# A minibinder against Pedobacter SecB

The target was the preprotein translocase subunit SecB from Pedobacter, or possibly one domain of it. Its site consisted of an exposed β-strand, the adjoining loops and parts of nearby helices. All structures and effects on binding described here came from computation rather than experiment.

Target sequence: MSKSQNQEILYHLSSIELIGTELSIPADFTSKETYDYDVNVESRLNHKNQMVRLKLEIQIKAGEIRYGSLSSVFWYSIANYDKVFMKNKSGIYKIPDGLLLSLNAISISTARGMLFSAFRGTALHNALLPIIDAKDFLQPH

Starting 67-residue minibinder: GDSRTTKAFIQTDGDGKKLFIEITNETHLLKDGSLYYILSIRLVWLKTEEEVKEAEEEVKEVEEANQ

This is the structural model for those sequences.
């Protein structure tokens, strides 16, 4: 008899808030073949609305110079929220690892398209966030 | 809070450039008993043999630490 009952956690993307974009192109800028990126995702539960909130920021860089950024918030509604998010033995509400992995992957993929669209027709028209394998989000144990 | 870092190469293109990735996961306990999660990803295209060599040493160090 299995102790684990792995239920699929049902969620949907309820909204995207584009906080903003920034473009900081110096006068001596020259076009680059590739750019470097910093991606930051801050995730937490919102019990009042029974959602998971992900705030995502992408910075477009070369070396130590930042040329642009995009910031957005993703809201995911969770079916059976109270059954999915229960306090553990230590009294802590955790986001299941598989769910967090999925939400990060979806949000980053969506933000890739948003970044492309936001910088069309600018100095950063060829900036495209590289594909990141979801397995790379998990640290080995 | 807890912090964990992974370093890897995720792509090598046909002209020898390598995309280096560094991923850090952090958690912080909030007053309401929930966790606040921070995922940080740094993506860097390595353009010189010196940069690749340095990055390869960093990946080796992380792999050894994780064993």

In the starting model, the binder's third strand paired with the target's strand through backbone hydrogen bonds to Tyr37, Val39, Val41 and Ser43 of SecB. Each variant carried a single edit to the best design so far, called the working design, and was compared with it.

## The paired strand and the approach to it

The mutant with asparagine in place of the binder's Ser34 was expected to bind just as the working design did. Serine, early in the third strand, only grazed the target. The longer amide packed against the target's Leu45 and hydrogen-bonded to its backbone, but a backbone bond between binder Leu35 and target Tyr93 was lost, possibly cancelling the gain.

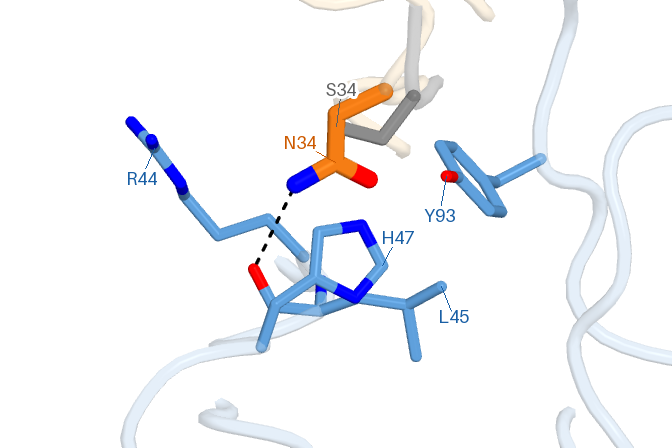
Asparagine in place of Ser34 near target Arg44, Leu45, His47 and Tyr93, with the old side chain gray, the new one orange and target residues blue. Throughout, dashed lines are the polar contacts of just the one model drawn; only those that persist from model to model count as bonds in the text.

Tyrosine in place of the binder's Val44, late in the same strand, was predicted to leave binding unchanged. Both side chains lay against the target's Asp36, and the larger ring found no additional partner. Elsewhere, binder Ile21 met target Ile132, while binder Lys17 lost its salt bridge to target Glu33.

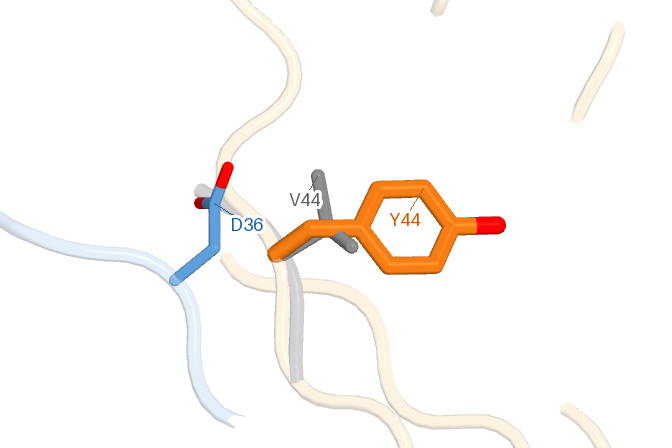
Tyrosine in place of Val44, beside target Asp36.

The variant with phenylalanine in place of the binder's Leu35 was computed to preserve affinity. The ring covered the target's Ile92 and Lys94 as leucine had, although the backbone bond to target Tyr93 disappeared. This loop surface seemed to accept either hydrophobic shape.

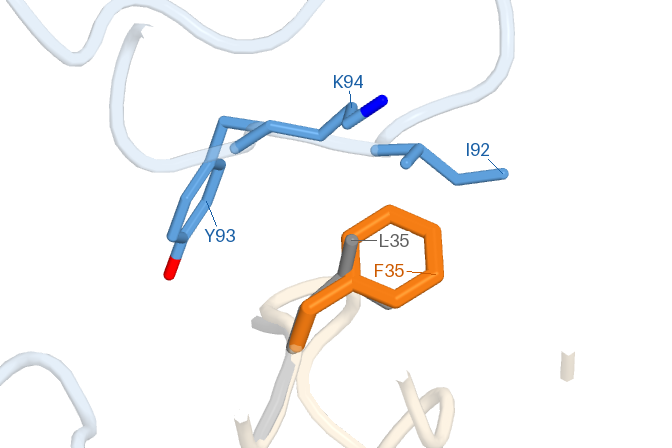
Phenylalanine in place of Leu35, with target Ile92, Tyr93 and Lys94.

With lysine in place of the binder's Arg42, the modelled target was engaged equally well. Both residues kept a positive charge on the paired strand, and neither did more than brush the target's Tyr37 and Asp38, so little was probably at stake.

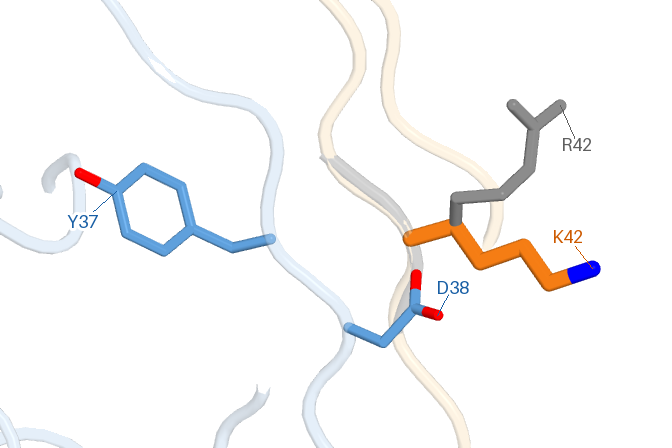
Lysine in place of Arg42, near target Tyr37 and Asp38.

Phenylalanine in place of the binder's Tyr37 was expected to give about the same binding. The ring still packed against the target's Ser43, Ile95 and Leu100, but without a hydroxyl it could not hydrogen-bond to the Ile95 backbone. The binder's backbone bonds to target Tyr93 and its salt bridge to Glu33 also went. Ring packing apparently sufficed in this setting.

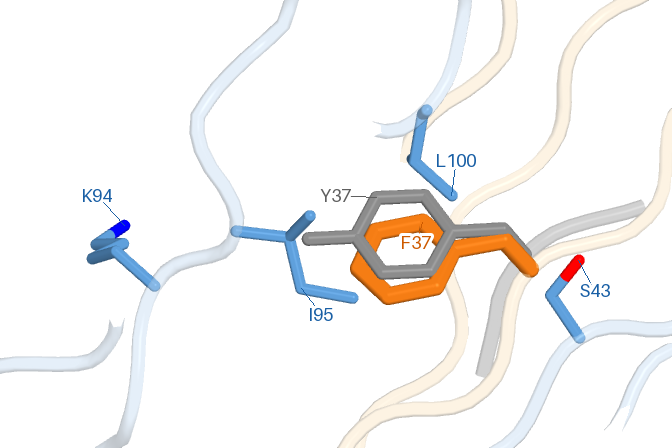
Phenylalanine in place of Tyr37, with target Ser43, Lys94, Ile95 and Leu100.

Aspartate in place of the binder's Leu30, in the second strand, had no appreciable predicted effect. Packing against the target's Arg44 gave way to a salt bridge with it, and binder Ser34 gained a hydrogen bond to target His47. Binder Tyr36, however, lost contact with target Glu42, suggesting an even trade. None of these edits was carried forward.

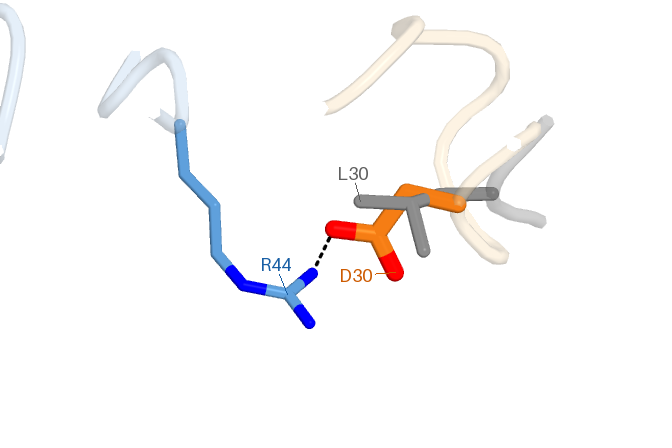
Aspartate in place of Leu30, beside target Arg44.

## The second strand, the paired strand and the loops

The variant with proline in place of the binder's Lys18 was computed to enhance affinity and became the working design. Neither residue at this second-strand position held a steady target contact. The gains appeared in the first strand, where binder Thr5 packed on target Pro140 and binder Lys7 formed a salt bridge with target Asp136. Proline restricts the backbone and may have helped position the binder's sheet against this C-terminal stretch of SecB.

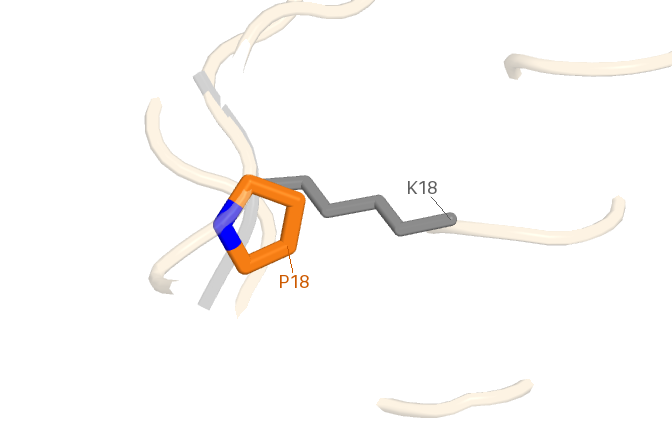
Proline in place of Lys18, with no target residue close enough to be drawn.

With phenylalanine in place of the binder's Tyr37, now alongside Pro18, the modelled target was engaged less well than by the working design. The hydrogen bond to target Ile95 was again absent, and the ring traded packing on target Ser43 for Gln139. Despite some gains elsewhere, binder Thr5 left target Pro140, and binder Lys7 and Phe9 left target Asp136. Because the same edit had been neutral earlier, the hydroxyl may have mattered mainly in supporting these first-strand contacts.

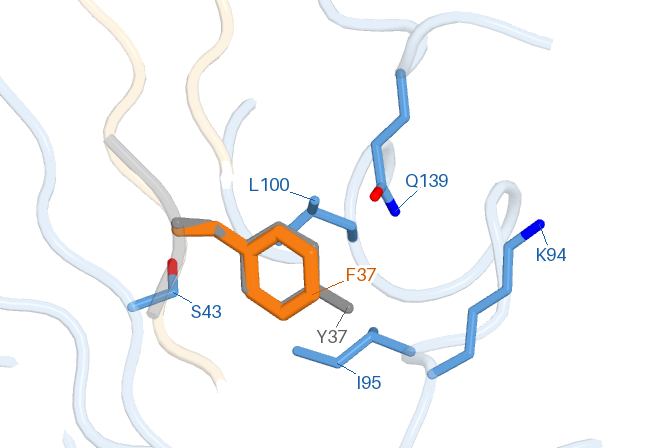
Phenylalanine in place of Tyr37, with target Ser43, Lys94, Ile95, Leu100 and Gln139.

The mutant with histidine in place of the binder's Lys47 was expected to bind less avidly. In the loop following the paired strand, both residues made only glancing contact with target Thr34. The first-strand contacts of Thr5, Lys7 and Phe9 were lost again, for reasons the local contacts did not explain.

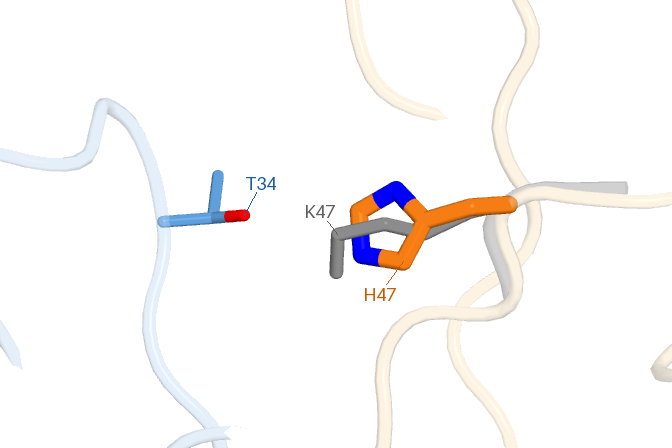
Histidine in place of Lys47, near target Thr34.

Asparagine in place of the binder's Asp2 was predicted to weaken binding. The edit removed a negative charge from the N-terminal loop, where neither residue steadily touched the target. Binder Gln11 lost its hydrogen bond to the backbone of target Ile131, so the effect was presumably indirect.

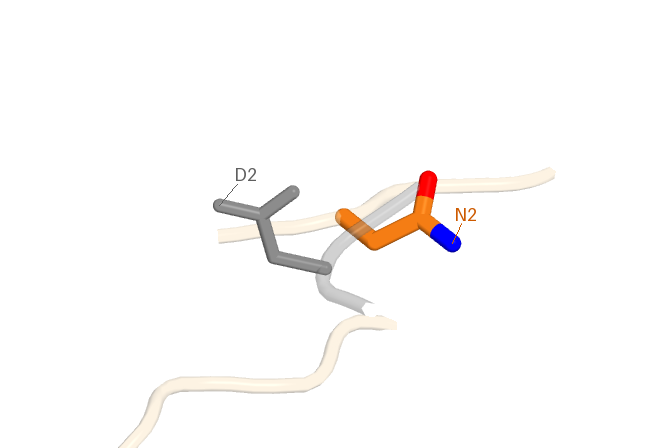
Asparagine in place of Asp2, with no target residue close enough to be drawn.

The variant with glycine in place of the binder's Lys17 was computed to lower affinity. Removing this second-strand side chain abolished the salt bridge with target Glu33. Binder Gln11 also lost target Ile131, and binder Leu43 lost target Pro130. A new hydrogen bond from binder Lys47 to target Thr34 evidently did not compensate.

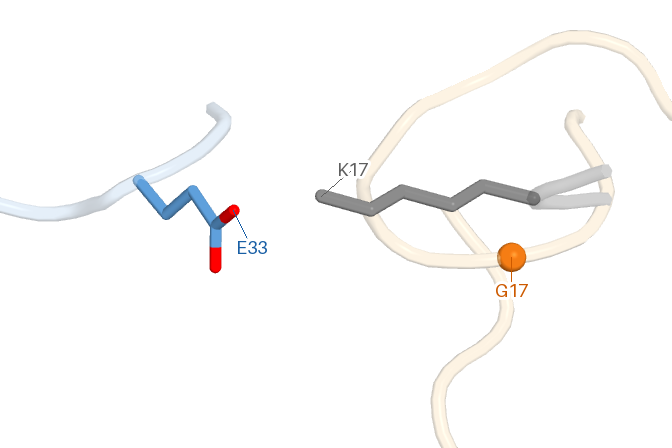
Glycine in place of Lys17, near target Glu33.

With asparagine in place of the binder's Tyr37, predicted engagement of the target was poorer. The small amide kept the backbone pairing, touched target Leu100 and hydrogen-bonded to target Gln139, but gave up the packing on Ser43 and Ile95 and the bond to the Ile95 backbone. Thr5, Lys7 and Phe9 of the binder again lost their partners. Tyrosine, offering both a ring and a far-reaching hydroxyl, seemed better suited to this largely nonpolar pocket.

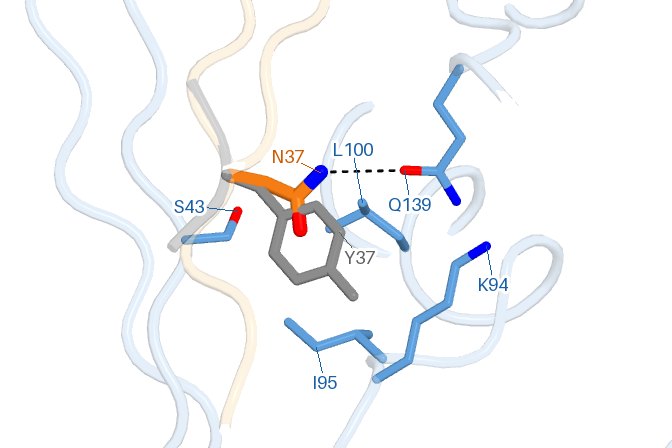
Asparagine in place of Tyr37, with target Ser43, Lys94, Ile95, Leu100 and Gln139.

The mutant with valine in place of the binder's Ile23, in the second strand, was expected to bind more weakly. Shorter by one carbon, it packed on target Phe137 instead of Asp136. The binder's Lys7 salt bridge and Gln11 hydrogen bond both disappeared, suggesting that isoleucine's extra bulk helped seat this stretch of the target.

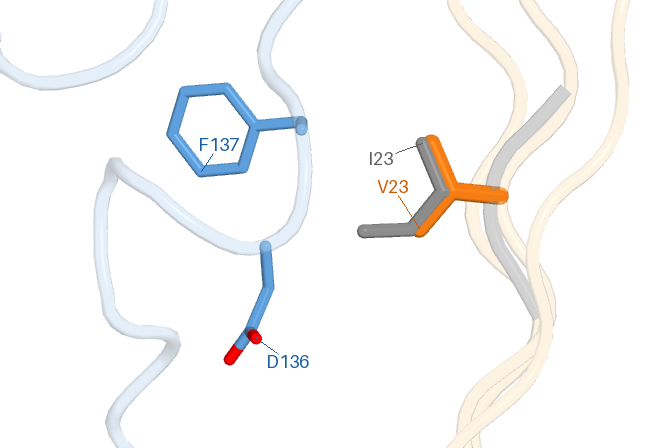
Valine in place of Ile23, with target Asp136 and Phe137.

Valine in place of the binder's Asp32 was predicted to weaken binding greatly, and the variant could not be placed on the target with confidence. This aspartate had formed a salt bridge with target Arg44 in the starting design, but in the working design it lay only loosely against target His47 and Tyr93. It sat in the loop leading into the paired strand. Aspartate often suits turns that β-branched valine does not, so a distorted loop was a plausible but unconfirmed cause.

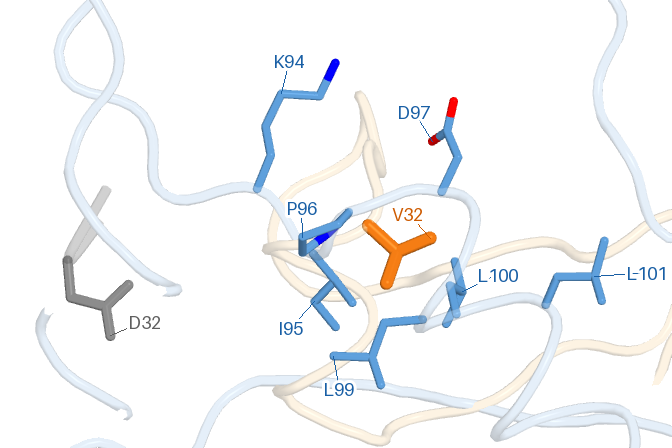
Valine in place of Asp32, with the variant laid onto the earlier design's pose near target Lys94, Ile95, Pro96, Asp97, Leu99, Leu100 and Leu101.

The variant with phenylalanine in place of the binder's Lys17 had lower computed affinity. The uncharged ring could not replace the salt bridge with target Glu33 and found no stable partner, while the binder's Thr5, Lys7 and Phe9 contacts were lost. Together with the glycine result, this suggested that charge mattered more than bulk here.

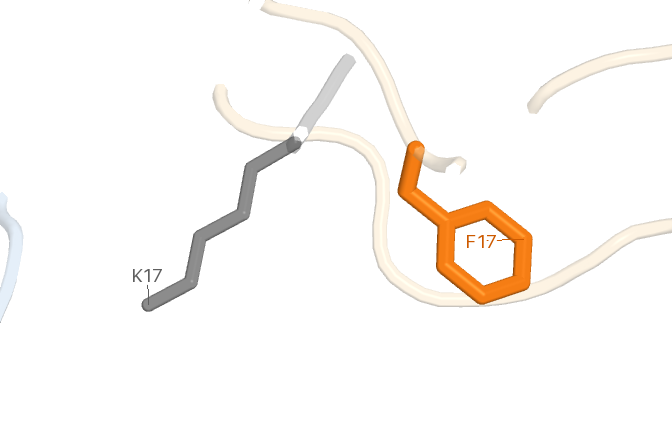
Phenylalanine in place of Lys17, with the old binder laid onto the new pose and no target residue close enough to be drawn.

With tryptophan in place of the binder's Ser34, the modelled target was engaged less well. Serine now rested against target Tyr93, and the indole reached target Leu45 and His47 as well. The first strand nevertheless lost its hold on target Asp136 and Pro140. Since the smaller asparagine had been tolerated in the starting design, the bulky ring may have shifted the binder.

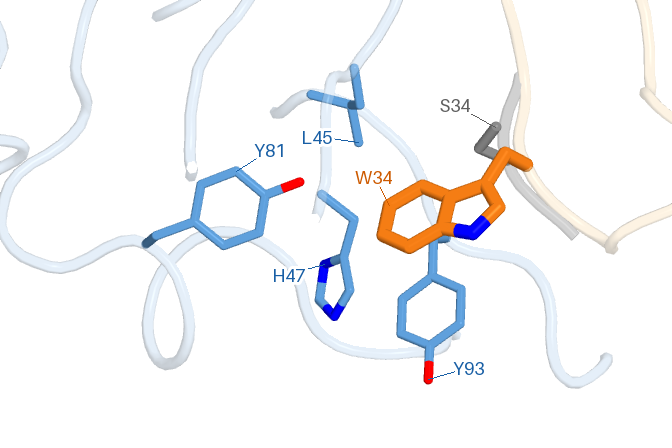
Tryptophan in place of Ser34, with target Leu45, His47, Tyr81 and Tyr93.

## The first two strands and the N-terminus

The mutant with glutamate in place of the binder's Gln11 was expected to bind less avidly. Glutamine, in the first strand, had hydrogen-bonded to the backbone of target Ile131. Glutamate made no lasting contact, probably because a carboxylate cannot donate a hydrogen bond as an amide can. The neighboring contacts of binder Thr5, Lys7 and Phe9 went too.

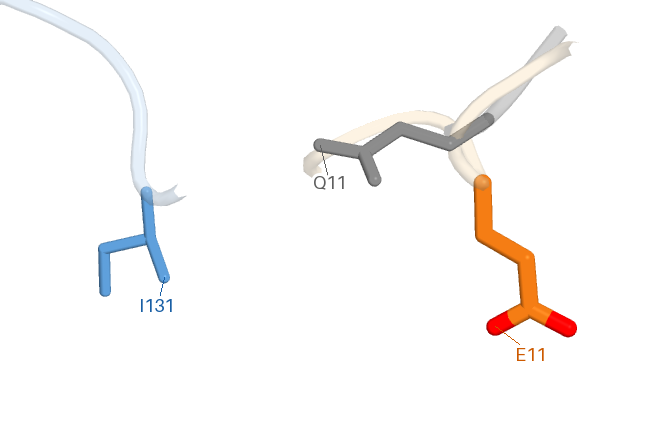
Glutamate in place of Gln11, beside target Ile131.

Leucine in place of the binder's Glu22 was predicted to strengthen binding and joined Pro18 in the working design. Neither side chain at this second-strand position steadily contacted the target. However, binder Lys7 and Asn25 gained hydrogen bonds to the backbones of target Asp136 and Phe137, respectively. Leucine suits β-strands better than glutamate and may have steadied the sheet that presented them.

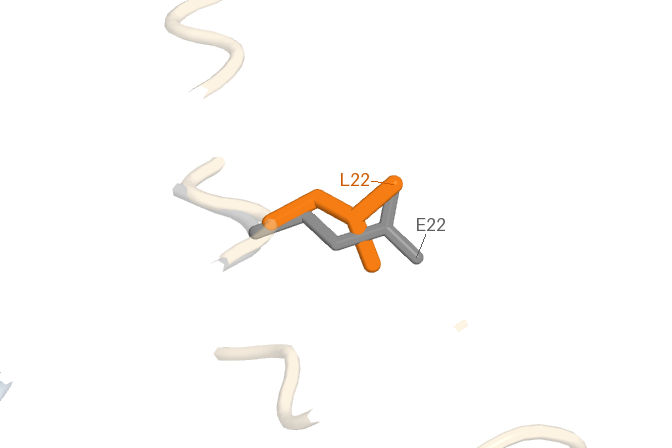
Leucine in place of Glu22, with no target residue close enough to be drawn.

The variant with lysine in place of the binder's Gly1 was computed to preserve affinity and was not kept. Both residues merely skimmed target Ile92, so the added charge at the chain's end apparently found no partner.

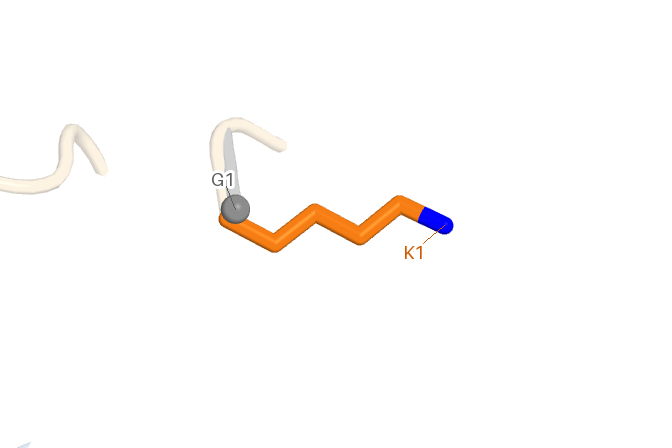
Lysine in place of Gly1, with no target residue close enough to be drawn.

## The whole interface

The best design overall carried proline in place of Lys18 and leucine in place of Glu22. It was predicted to bind far better than the starting design, with a confidently modelled interface.

Final sequence: GDSRTTKAFIQTDGDGKPLFILITNETHLLKDGSLYYILSIRLVWLKTEEEVKEAEEEVKEVEEANQ

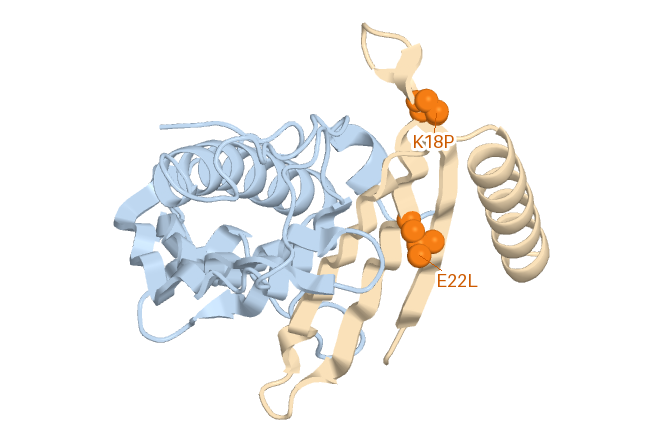
The final complex, with the target pale blue, the binder pale orange and the side chains that differ from the start as orange spheres.

The predictions favored a binder that paired with the target's exposed strand and also held its C-terminal stretch. Along the paired strand, hydrophobic binder residues Leu39, Ile41 and Leu43 covered target Val41, Pro130, Ile132 and Phe137, although none was varied. Tyrosine was preferred at binder position 37 once Pro18 was present.

Around that core, the models favored lysine at binder position 17 for target Glu33, an amide donor at 11 for the Ile131 backbone, and isoleucine at 23 against Asp136. Both improvements came from positions without steady target contact, and both added contacts from binder Lys7 to target Asp136. Binder positions 1, 30, 35, 42 and 44 tolerated the substitutions tried.

The predictions argued most strongly against valine at binder position 32, and also against tryptophan at 34, asparagine at 2 and histidine at 47. Extra local contacts did not pay when binder Thr5, Lys7 and Phe9 lost their hold on target Pro140 and Asp136.